The target was 3-hydroxybutyryl-CoA dehydrogenase, or possibly one domain of it. Its site combined a largely hydrophobic helical surface with neighbouring loops and several charged side chains.

Target sequence: MEIKKIGVLGAGTMGAGIAQVAAEAGFSVILVDIETAIIEKALKGIKKAWKKAVEKGKLDEGEMQKREGNLATGSSMADFKDCDVVIEAIVEKIEVKKVVFKELDGICPEHTILASNTSALSITEIAAATGRPDRVVGMHFFNPVPVMKLVEVIPGAETSEAVSSAIVELCKKLKKEPVLAREFPGFIVNRILVPYITETCSENPAP

Starting binder, a helical minibinder of 71 residues: SSSERKLRWARELLEALKSPKAARAVNRIARDIPELRRELEALERETDPDRAYKHALRIVRLIEEYLERVQ

Structure prediction before any mutation:
């Protein structure tokens, strides 16, 4: 599968950085958020970084214009309908991510890989909310995304090896250093114990 | 393989839920949700990766639904 168009859902700090590095790498990028002000702030920050690089002689103006041409914005999930990969970088709440991934599943072509930037939520649980669990994968970037080289590639229980390999190759094209990481289903225990621990023992160092 | 990952995920979930630190809280939830006990027992006996995985996903769903109601 050849990846040409990357969607990024969420234009906060992480999503803006992901969109920036993807546009710099030559991908066609659509950055989507429901709030126009957040999109405008993200674009302003990205363009400012490129303009500074031109001023310092590290990027020529022709290359800056090419990067700007690679990056589009949108305010609707429907804007992902042509994406080969969609990288989700929204609020770290499992119930919200399940709803969003189900919606992405209905919008995106069957070949589209759906990725989450989550650091702690189960990829397996998110994938189970979709009809394409073999094409759902973790892609955990580190802040600040333009500077940090590490990306954790986190297959869920159903993620296919072909999808994992495609995302590893994507990370390399993004000038990142991918590391395969394993999710741990036992993290649900922490969610069970939070109300129990806070009522009986607040000093437990726990997870 | 996918089958190996499914079975491992299901088994690791079961072991975590049976651990000393979690067992009391899990048993309390199971008294309120009888289906959780049935699914835990079914997963414990299951050797087929696909069926074990389905039991494990249902266990997670039951626990999540309970936690949403108490939070």
């Amino acid at each position: 599968m050849e990846i040409k168009k990357i969607g990024v859902l969420g234009a906060g700090t992480m999503g803006a950085g992901i969109a920036q590095v993807a546009a710099e790498a030559g991908f066609s990028v659509i950055l989507v958020d429901i709030e126009t002000a957040i999109i405008e702030k993200a674009l302003k920050g990205i363009k400012k970084a490129w303009k500074k690089a031109v001023e310092k002689g590290k990027l020529d103006e022709g290359e800056m214009q090419k990067r700007e041409g690679n990056l589009a914005t949108g305010s609707s999930m429907a804007d992902f309908k042509d994406c080969d990969v969609v990288i989700e970088a929204i609020v770290e709440k499992i119930e919200v991510k399940k709803v969003v991934f189900k919606e992405l599943d209905g919008i995106c072509p069957e070949h589209t890989i759906l990725a989450s930037n989550t650091s702690a939520l189960s990829i397996t649980e998110i994938a189970a909310a979709t009809g394409r669990p073999d094409r759902v994968v973790g892609m955990h970037f580190f802040n600040p995304v333009p500077v940090m080289k590490l990306v954790e590639v986190i297959p869920g229980a159903e993620t296919s090896e072909a999808v994992s390999s495609a995302i590893v190759e994507l990370c390399k094209k993004l000038k990142k250093e991918p590391v395969l990481a394993r999710e741990f289903p036992g993290f649900i225990v922490n969610r069970i114990l939070v109300p129990y621990i806070t009522e009986t023992c607040s000093e437990n160092p726990a997870p | 393989s996918s089958s190996e990952r499914k079975l491992r995920w299901a088994r690791e979930l079961l072991e975590a839920l049976k651990s000393p630190k979690a067992a009391r809280a899990v048993n309390r939830i199971a008294r309120d949700i009888p289906e959780l006990r049935r699914e835990l027992e079914a997963l414990e006996r299951e050797t087929d990766p696909d069926r074990a995985y389905k039991h494990a996903l249902r266990i997670v769903r039951l626990i999540e639904e309970y936690l949403e109601r108490v939070q």

Residues numbered up to 71 below are the binder's, and all higher numbers are the target's. Initially, binder helix 1 lay along the loops around A157 and P185, helix 2 reached V189, and helix 4 ran from E158 past E125 to I192. All structures and changes in binding were computed, and none was measured. Each design was built on, and compared with, the best so far, the current lead.

With K6->V and E68->R installed, the first design was predicted to be an inferior binder. In helix 1, K6 had rested against E158, a suitable neighbour for lysine, while E68 in helix 4 had only grazed E95. The variant could not be placed reliably on the target, so its new contacts were unknown.

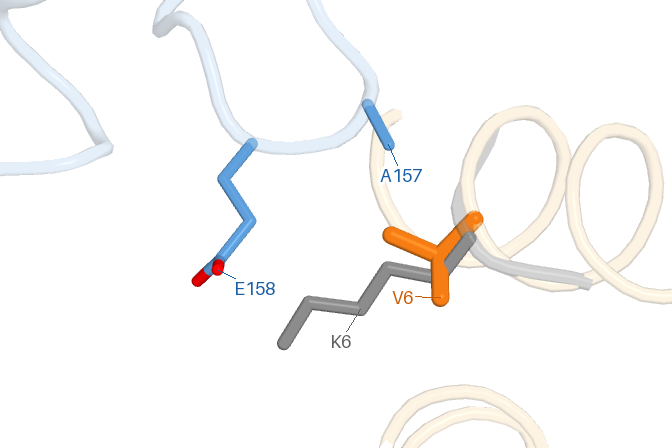
K6->V overlaid on the earlier pose near A157 and E158, with the old side chain gray, the new one orange and target residues blue. The close-ups each come from a single predicted structure, whose polar contacts are dashed; the description keeps to bonds found in a majority of the models.

The binder bearing E12->Y and E68->A was predicted to stick less well than the current lead. E12, in helix 1, had formed a salt bridge with R182 and leaned on P185. Tyrosine could not supply that charge, a plausible cost, although the binding mode was uncertain and position 68 had also changed.

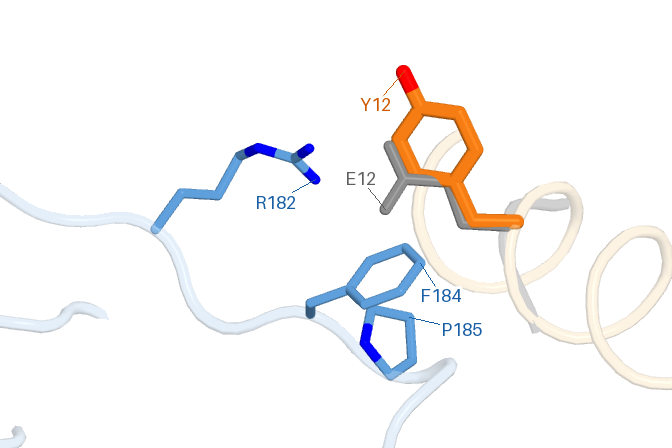
E12->Y overlaid on the earlier pose, with target R182, F184 and P185.

Adopting L67->V and Q71->K was expected to hold the target more tightly. Near the end of helix 4, valine kept leucine's contact with I192 and added Y196, while K71 gave up a faint touch on P195. Binder A25 and Y66 also met I197 and Y196, and K6 met A157, though I63 left I192. Broader hydrophobic contact may have explained the gain, and this became the current lead.

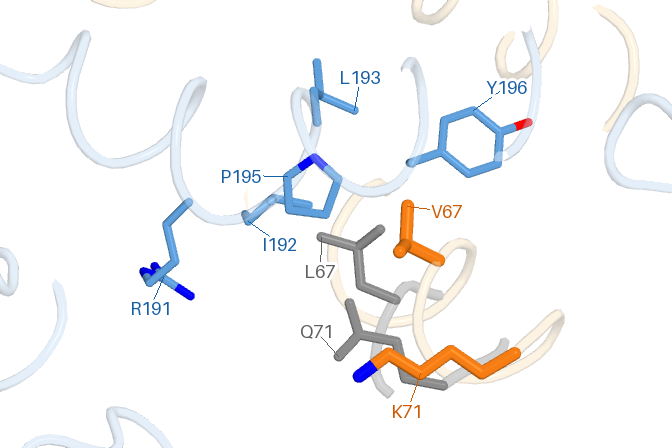
L67->V and Q71->K, with target I192, P195 and Y196.

The E12->Y, L13->I and A16->G variant lost a great deal of predicted affinity. These helix 1 positions had covered R182, P185 and V189, and no dependable complex emerged without them. The salt bridge was again removed, and both glycine and branched isoleucine suit a helix less well than the residues they replaced.

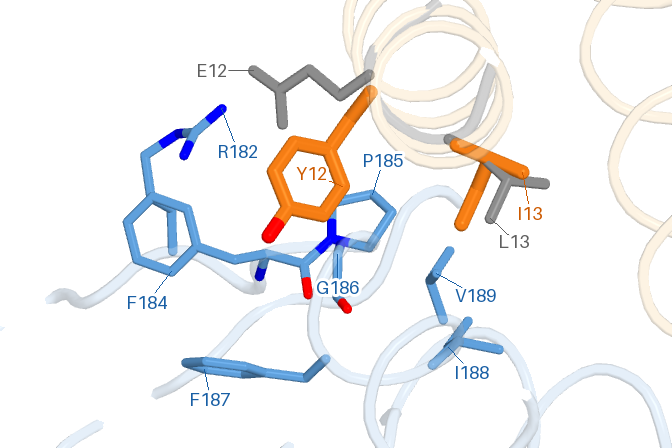
E12->Y and L13->I overlaid on the earlier pose, with target R182, P185 and V189.

With W9->Y and E64->R in place, the model indicated a poorer binder. W9 had hydrogen-bonded to T124 and E183 while lying against A157, P185 and I188, a span tyrosine might not cover. E64, in helix 4, had paired with K98 and R191, despite sitting near the like-charged E125. The new pose was unreliable, and neither swap could be blamed alone.

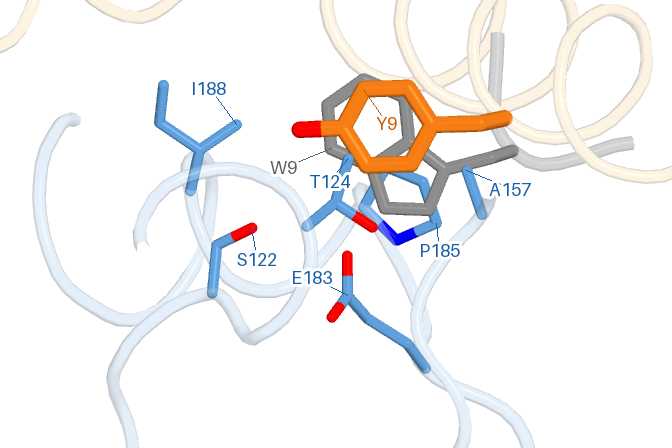
W9->Y, with target T124, A157, E183 and P185.

Carrying L13->M and A22->R, the binder was predicted to stick about as well as the current lead. Flexible methionine extended from P185 to I188 and V189, and R22 in helix 2 turned light touches into firmer contact with V189 and L193, plus a hydrogen bond to N190. The N-terminus gained polar contacts, but L57 left A128 and V67 left I192. Gains and losses perhaps cancelled, and the lead was unchanged.

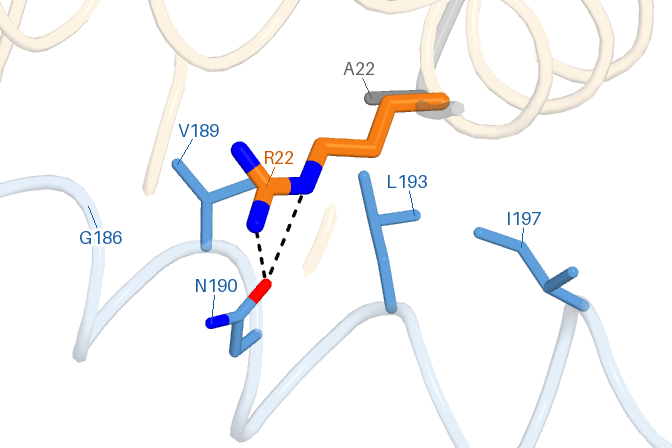
A22->R, with target V189, N190 and L193.

Once R28->H and Y53->L were adopted, the modelled hold on the target became far tighter. In helix 4, leucine stayed against A157 and E158 but gave up tyrosine's contact with T124 and its hydrogen bond to E158. H28, in helix 2, merely brushed Y196, much as arginine had. The contacts did not explain so large a gain, and both swaps entered the current lead.

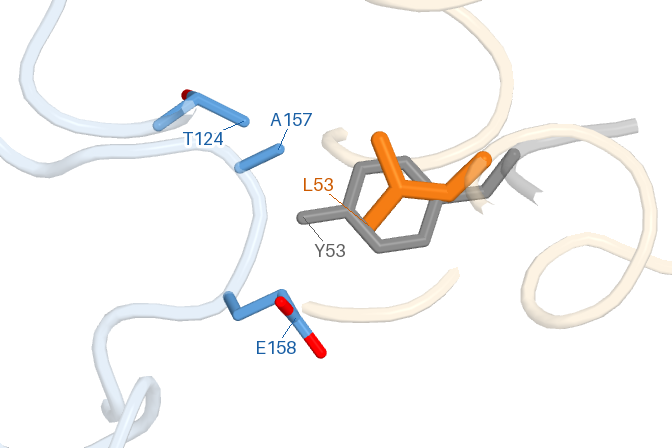
Y53->L, with target T124, A157 and E158.

The K21->E and E64->K variant suffered a large drop in computed affinity. Loop residue K21 had hydrogen-bonded to N190 and rested on P207, whereas glutamate only skimmed I197. K64 gained a salt bridge to E125 but lost those to K98 and R191, and now faced K98 with a like charge. Binder I63 also left L193. Either swap could have been responsible.

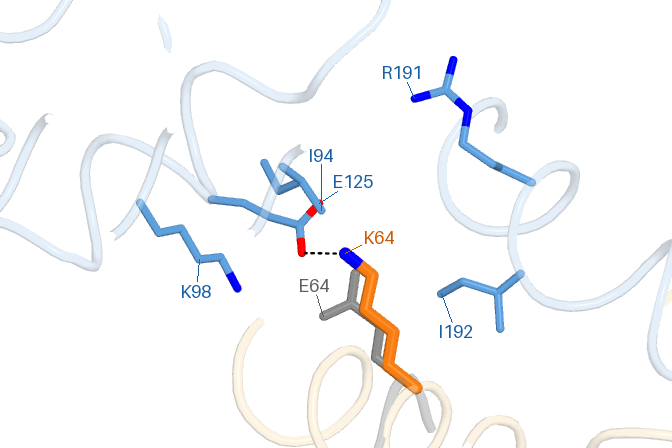
E64->K, with target K98, E125 and R191.

With V60->M, E64->R and V67->L installed, the prediction was for a superior binder. Along helix 4, M60 traded I188 for E125 and I192, and the restored L67 kept I192 and Y196. R64 gave up the K98 and R191 pairings, bridged to E125 and lay against I94 as well as I192. Binder L57 also reached E125, though K6, W9 and I63 shed some contact. Longer side chains may have filled this region better, but arginine's own share was unclear, since it had also appeared in a weaker design. All three swaps joined the current lead.

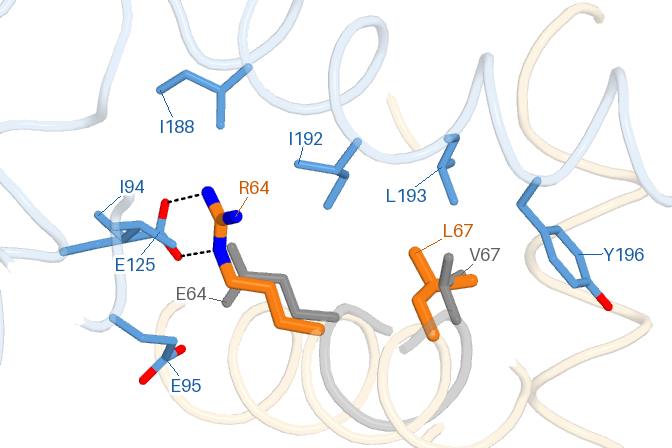
E64->R and V67->L, with target I94, E125, I192 and Y196.

The binder bearing I29->L and R64->M was expected to stick far worse than the current lead, and its position on the target was unresolved. I29, in helix 2, had rested on Y196. Methionine at 64 could in principle cover I94 and I192, but could not replace the salt bridge to E125.

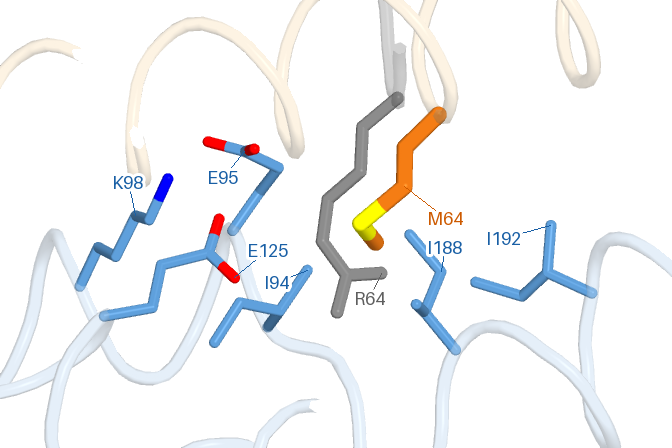
R64->M, with target I94, E125 and I192.

Taking up R8->L, V26->I and Y66->I was predicted to loosen the hold on the target. L8, in helix 1, kept contact with R182 without arginine's like charge. However, I66 lost tyrosine's contact with Y196, I26 lost a light touch on L193, and A16 left V189. M60 shifted from I192 to V189, and L67 gained L193. The lost aromatic contact may have outweighed any electrostatic relief.

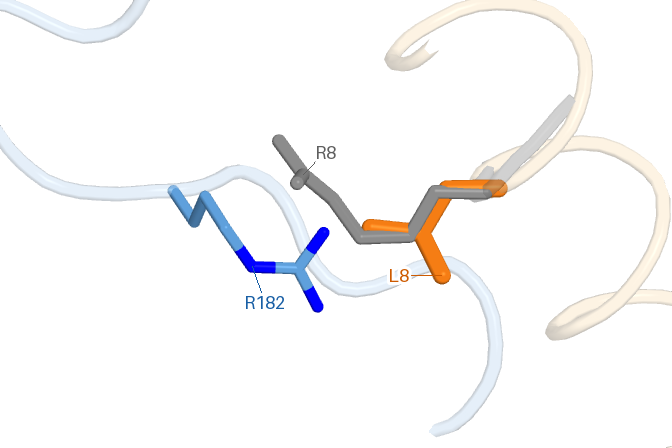
R8->L, with target R182.

The S2->N and E12->L variant lost much of its modelled affinity. N2, at the start of helix 1, only brushed the loop from A157 to S160. L12 still lay against P185 but could not pair with R182, and binder R8 also lost that residue, while H28 gained C201. Together with the tyrosine designs, this suggested that the charge at 12 mattered.

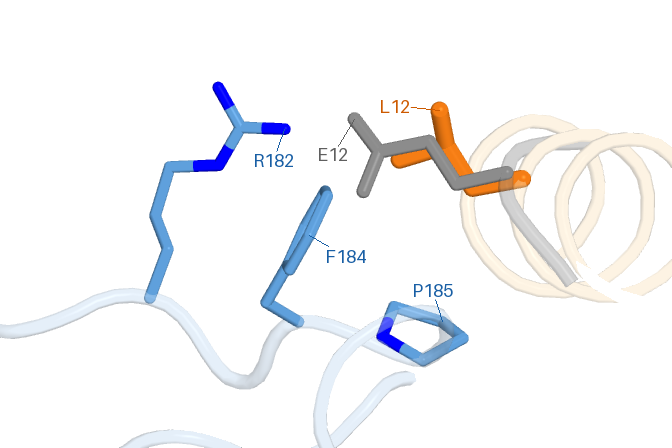
E12->L, with target R182, F184 and P185.

With W9->V and A16->Y installed, the binder was computed to be far inferior, with no trustworthy placement. Valine offered neither tryptophan's broad ring nor its capacity to hydrogen-bond near T124 and E183. Tyrosine, meanwhile, may have been too bulky where alanine had sat against V189.

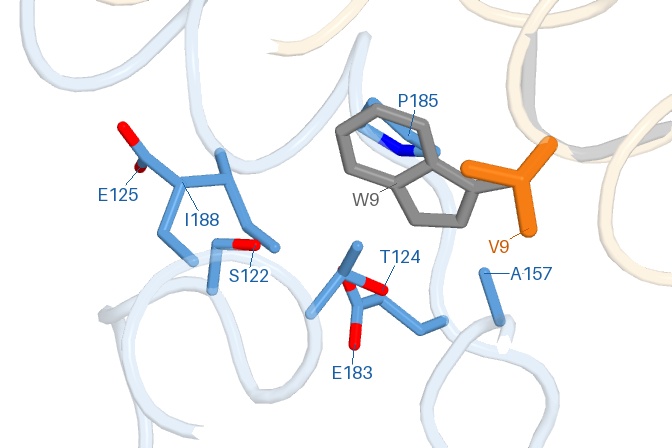
W9->V, with target T124, A157, E183 and P185.

Bearing A16->M and R64->M, the binder was predicted to stick much more poorly than the current lead. It again enlarged the small residue facing V189 and removed the bridge to E125. Both were plausible costs, but the model settled on no clear complex in which to examine them.

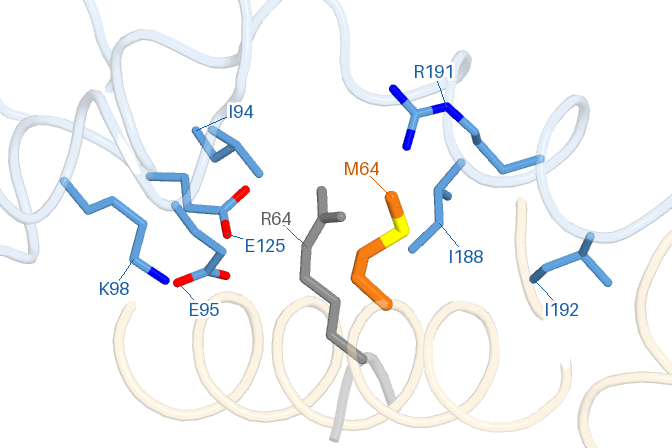
R64->M, with target I94, E125 and I192.

Adopting S1->Q, L13->E and L53->W was expected to leave the target far more weakly held. S1 had made no lasting contact. Glutamate brought a charge to the position facing nonpolar P185, and tryptophan brought bulk where leucine had met A157 and E158. The pose was too uncertain to confirm either explanation.

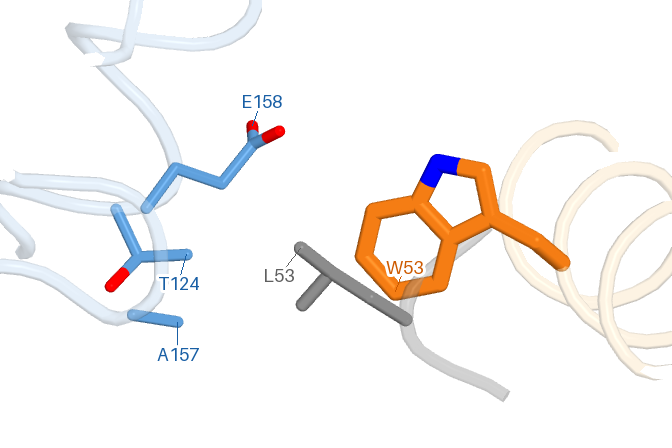
L53->W overlaid on the earlier pose, with target T124, A157 and E158.

The S1->W and L13->I variant lost predicted affinity heavily. W1 only grazed E161, and I13 kept leucine's contact with P185, but R8 left R182 and A25 left I197, while M60 gained V189. Isoleucine's branching near the backbone may have disturbed the seating of helix 1, which would fit the earlier tolerance of methionine, though the swap was never tested alone.

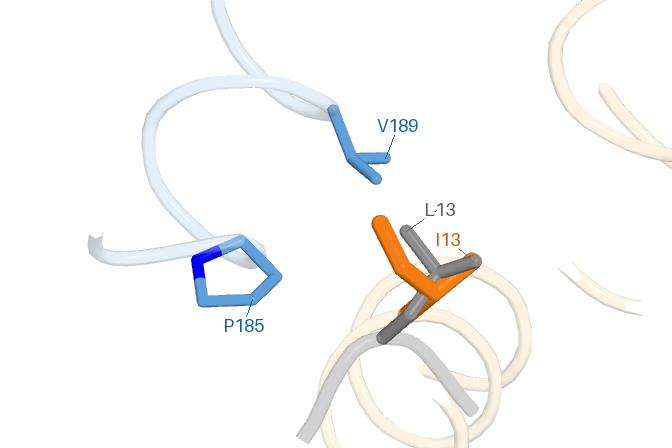
L13->I, with target P185 and V189.

With K21->M and A22->V installed, the model gave a roughly equivalent binder. M21 reached V194 where lysine had by then only skimmed I197. V22 settled against V189, L193 and I197, and I63 regained L193. The added hydrophobic contact brought no clear benefit, so the current lead stood.

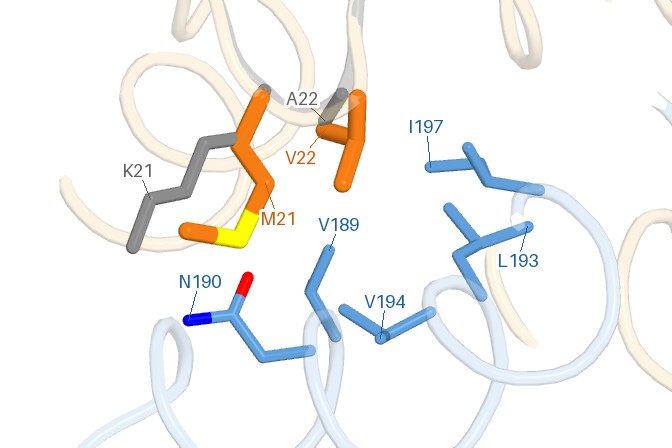
A22->V and K21->M, with target V189, L193, V194 and I197.

The best design overall was therefore the ninth, which differed from the start by R28->H, Y53->L, V60->M, E64->R and Q71->K. It was predicted to bind far better than the starting binder, and its interface was modelled with confidence.

Final sequence: SSSERKLRWARELLEALKSPKAARAVNHIARDIPELRRELEALERETDPDRALKHALRIMRLIREYLERVK

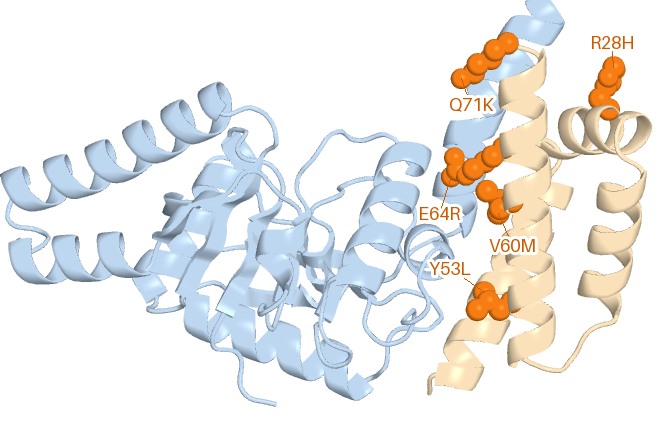
The final complex, with the target pale blue, the binder pale orange and side chains that differ from the start as orange spheres.

Because swaps always came in groups, the lessons for single positions remained inferences. On helix 1, the predictions favored tryptophan at 9 for T124, E183 and P185, an acid at 12 for R182, leucine or methionine at 13 for P185, and alanine at 16 against V189. R5 added hydrogen bonds to the target backbone at G156 and T159. On helix 4, they favored leucine at 53 beside A157 and E158, with L57 and M60 flanking E125, and arginine at 64 to bridge to E125 while covering I94 and I192. The hydrophobic patch of I192, Y196 and I197 was served by A25, I29, Y66, V70 and leucine or valine at 67.

The predictions disfavored designs that shrank W9, neutralized E12, put isoleucine or a charge at 13, resized A16, placed tryptophan at 53, used methionine or lysine at 64, or removed the ring at 66. Extra contact around position 22 earned no clear predicted gain.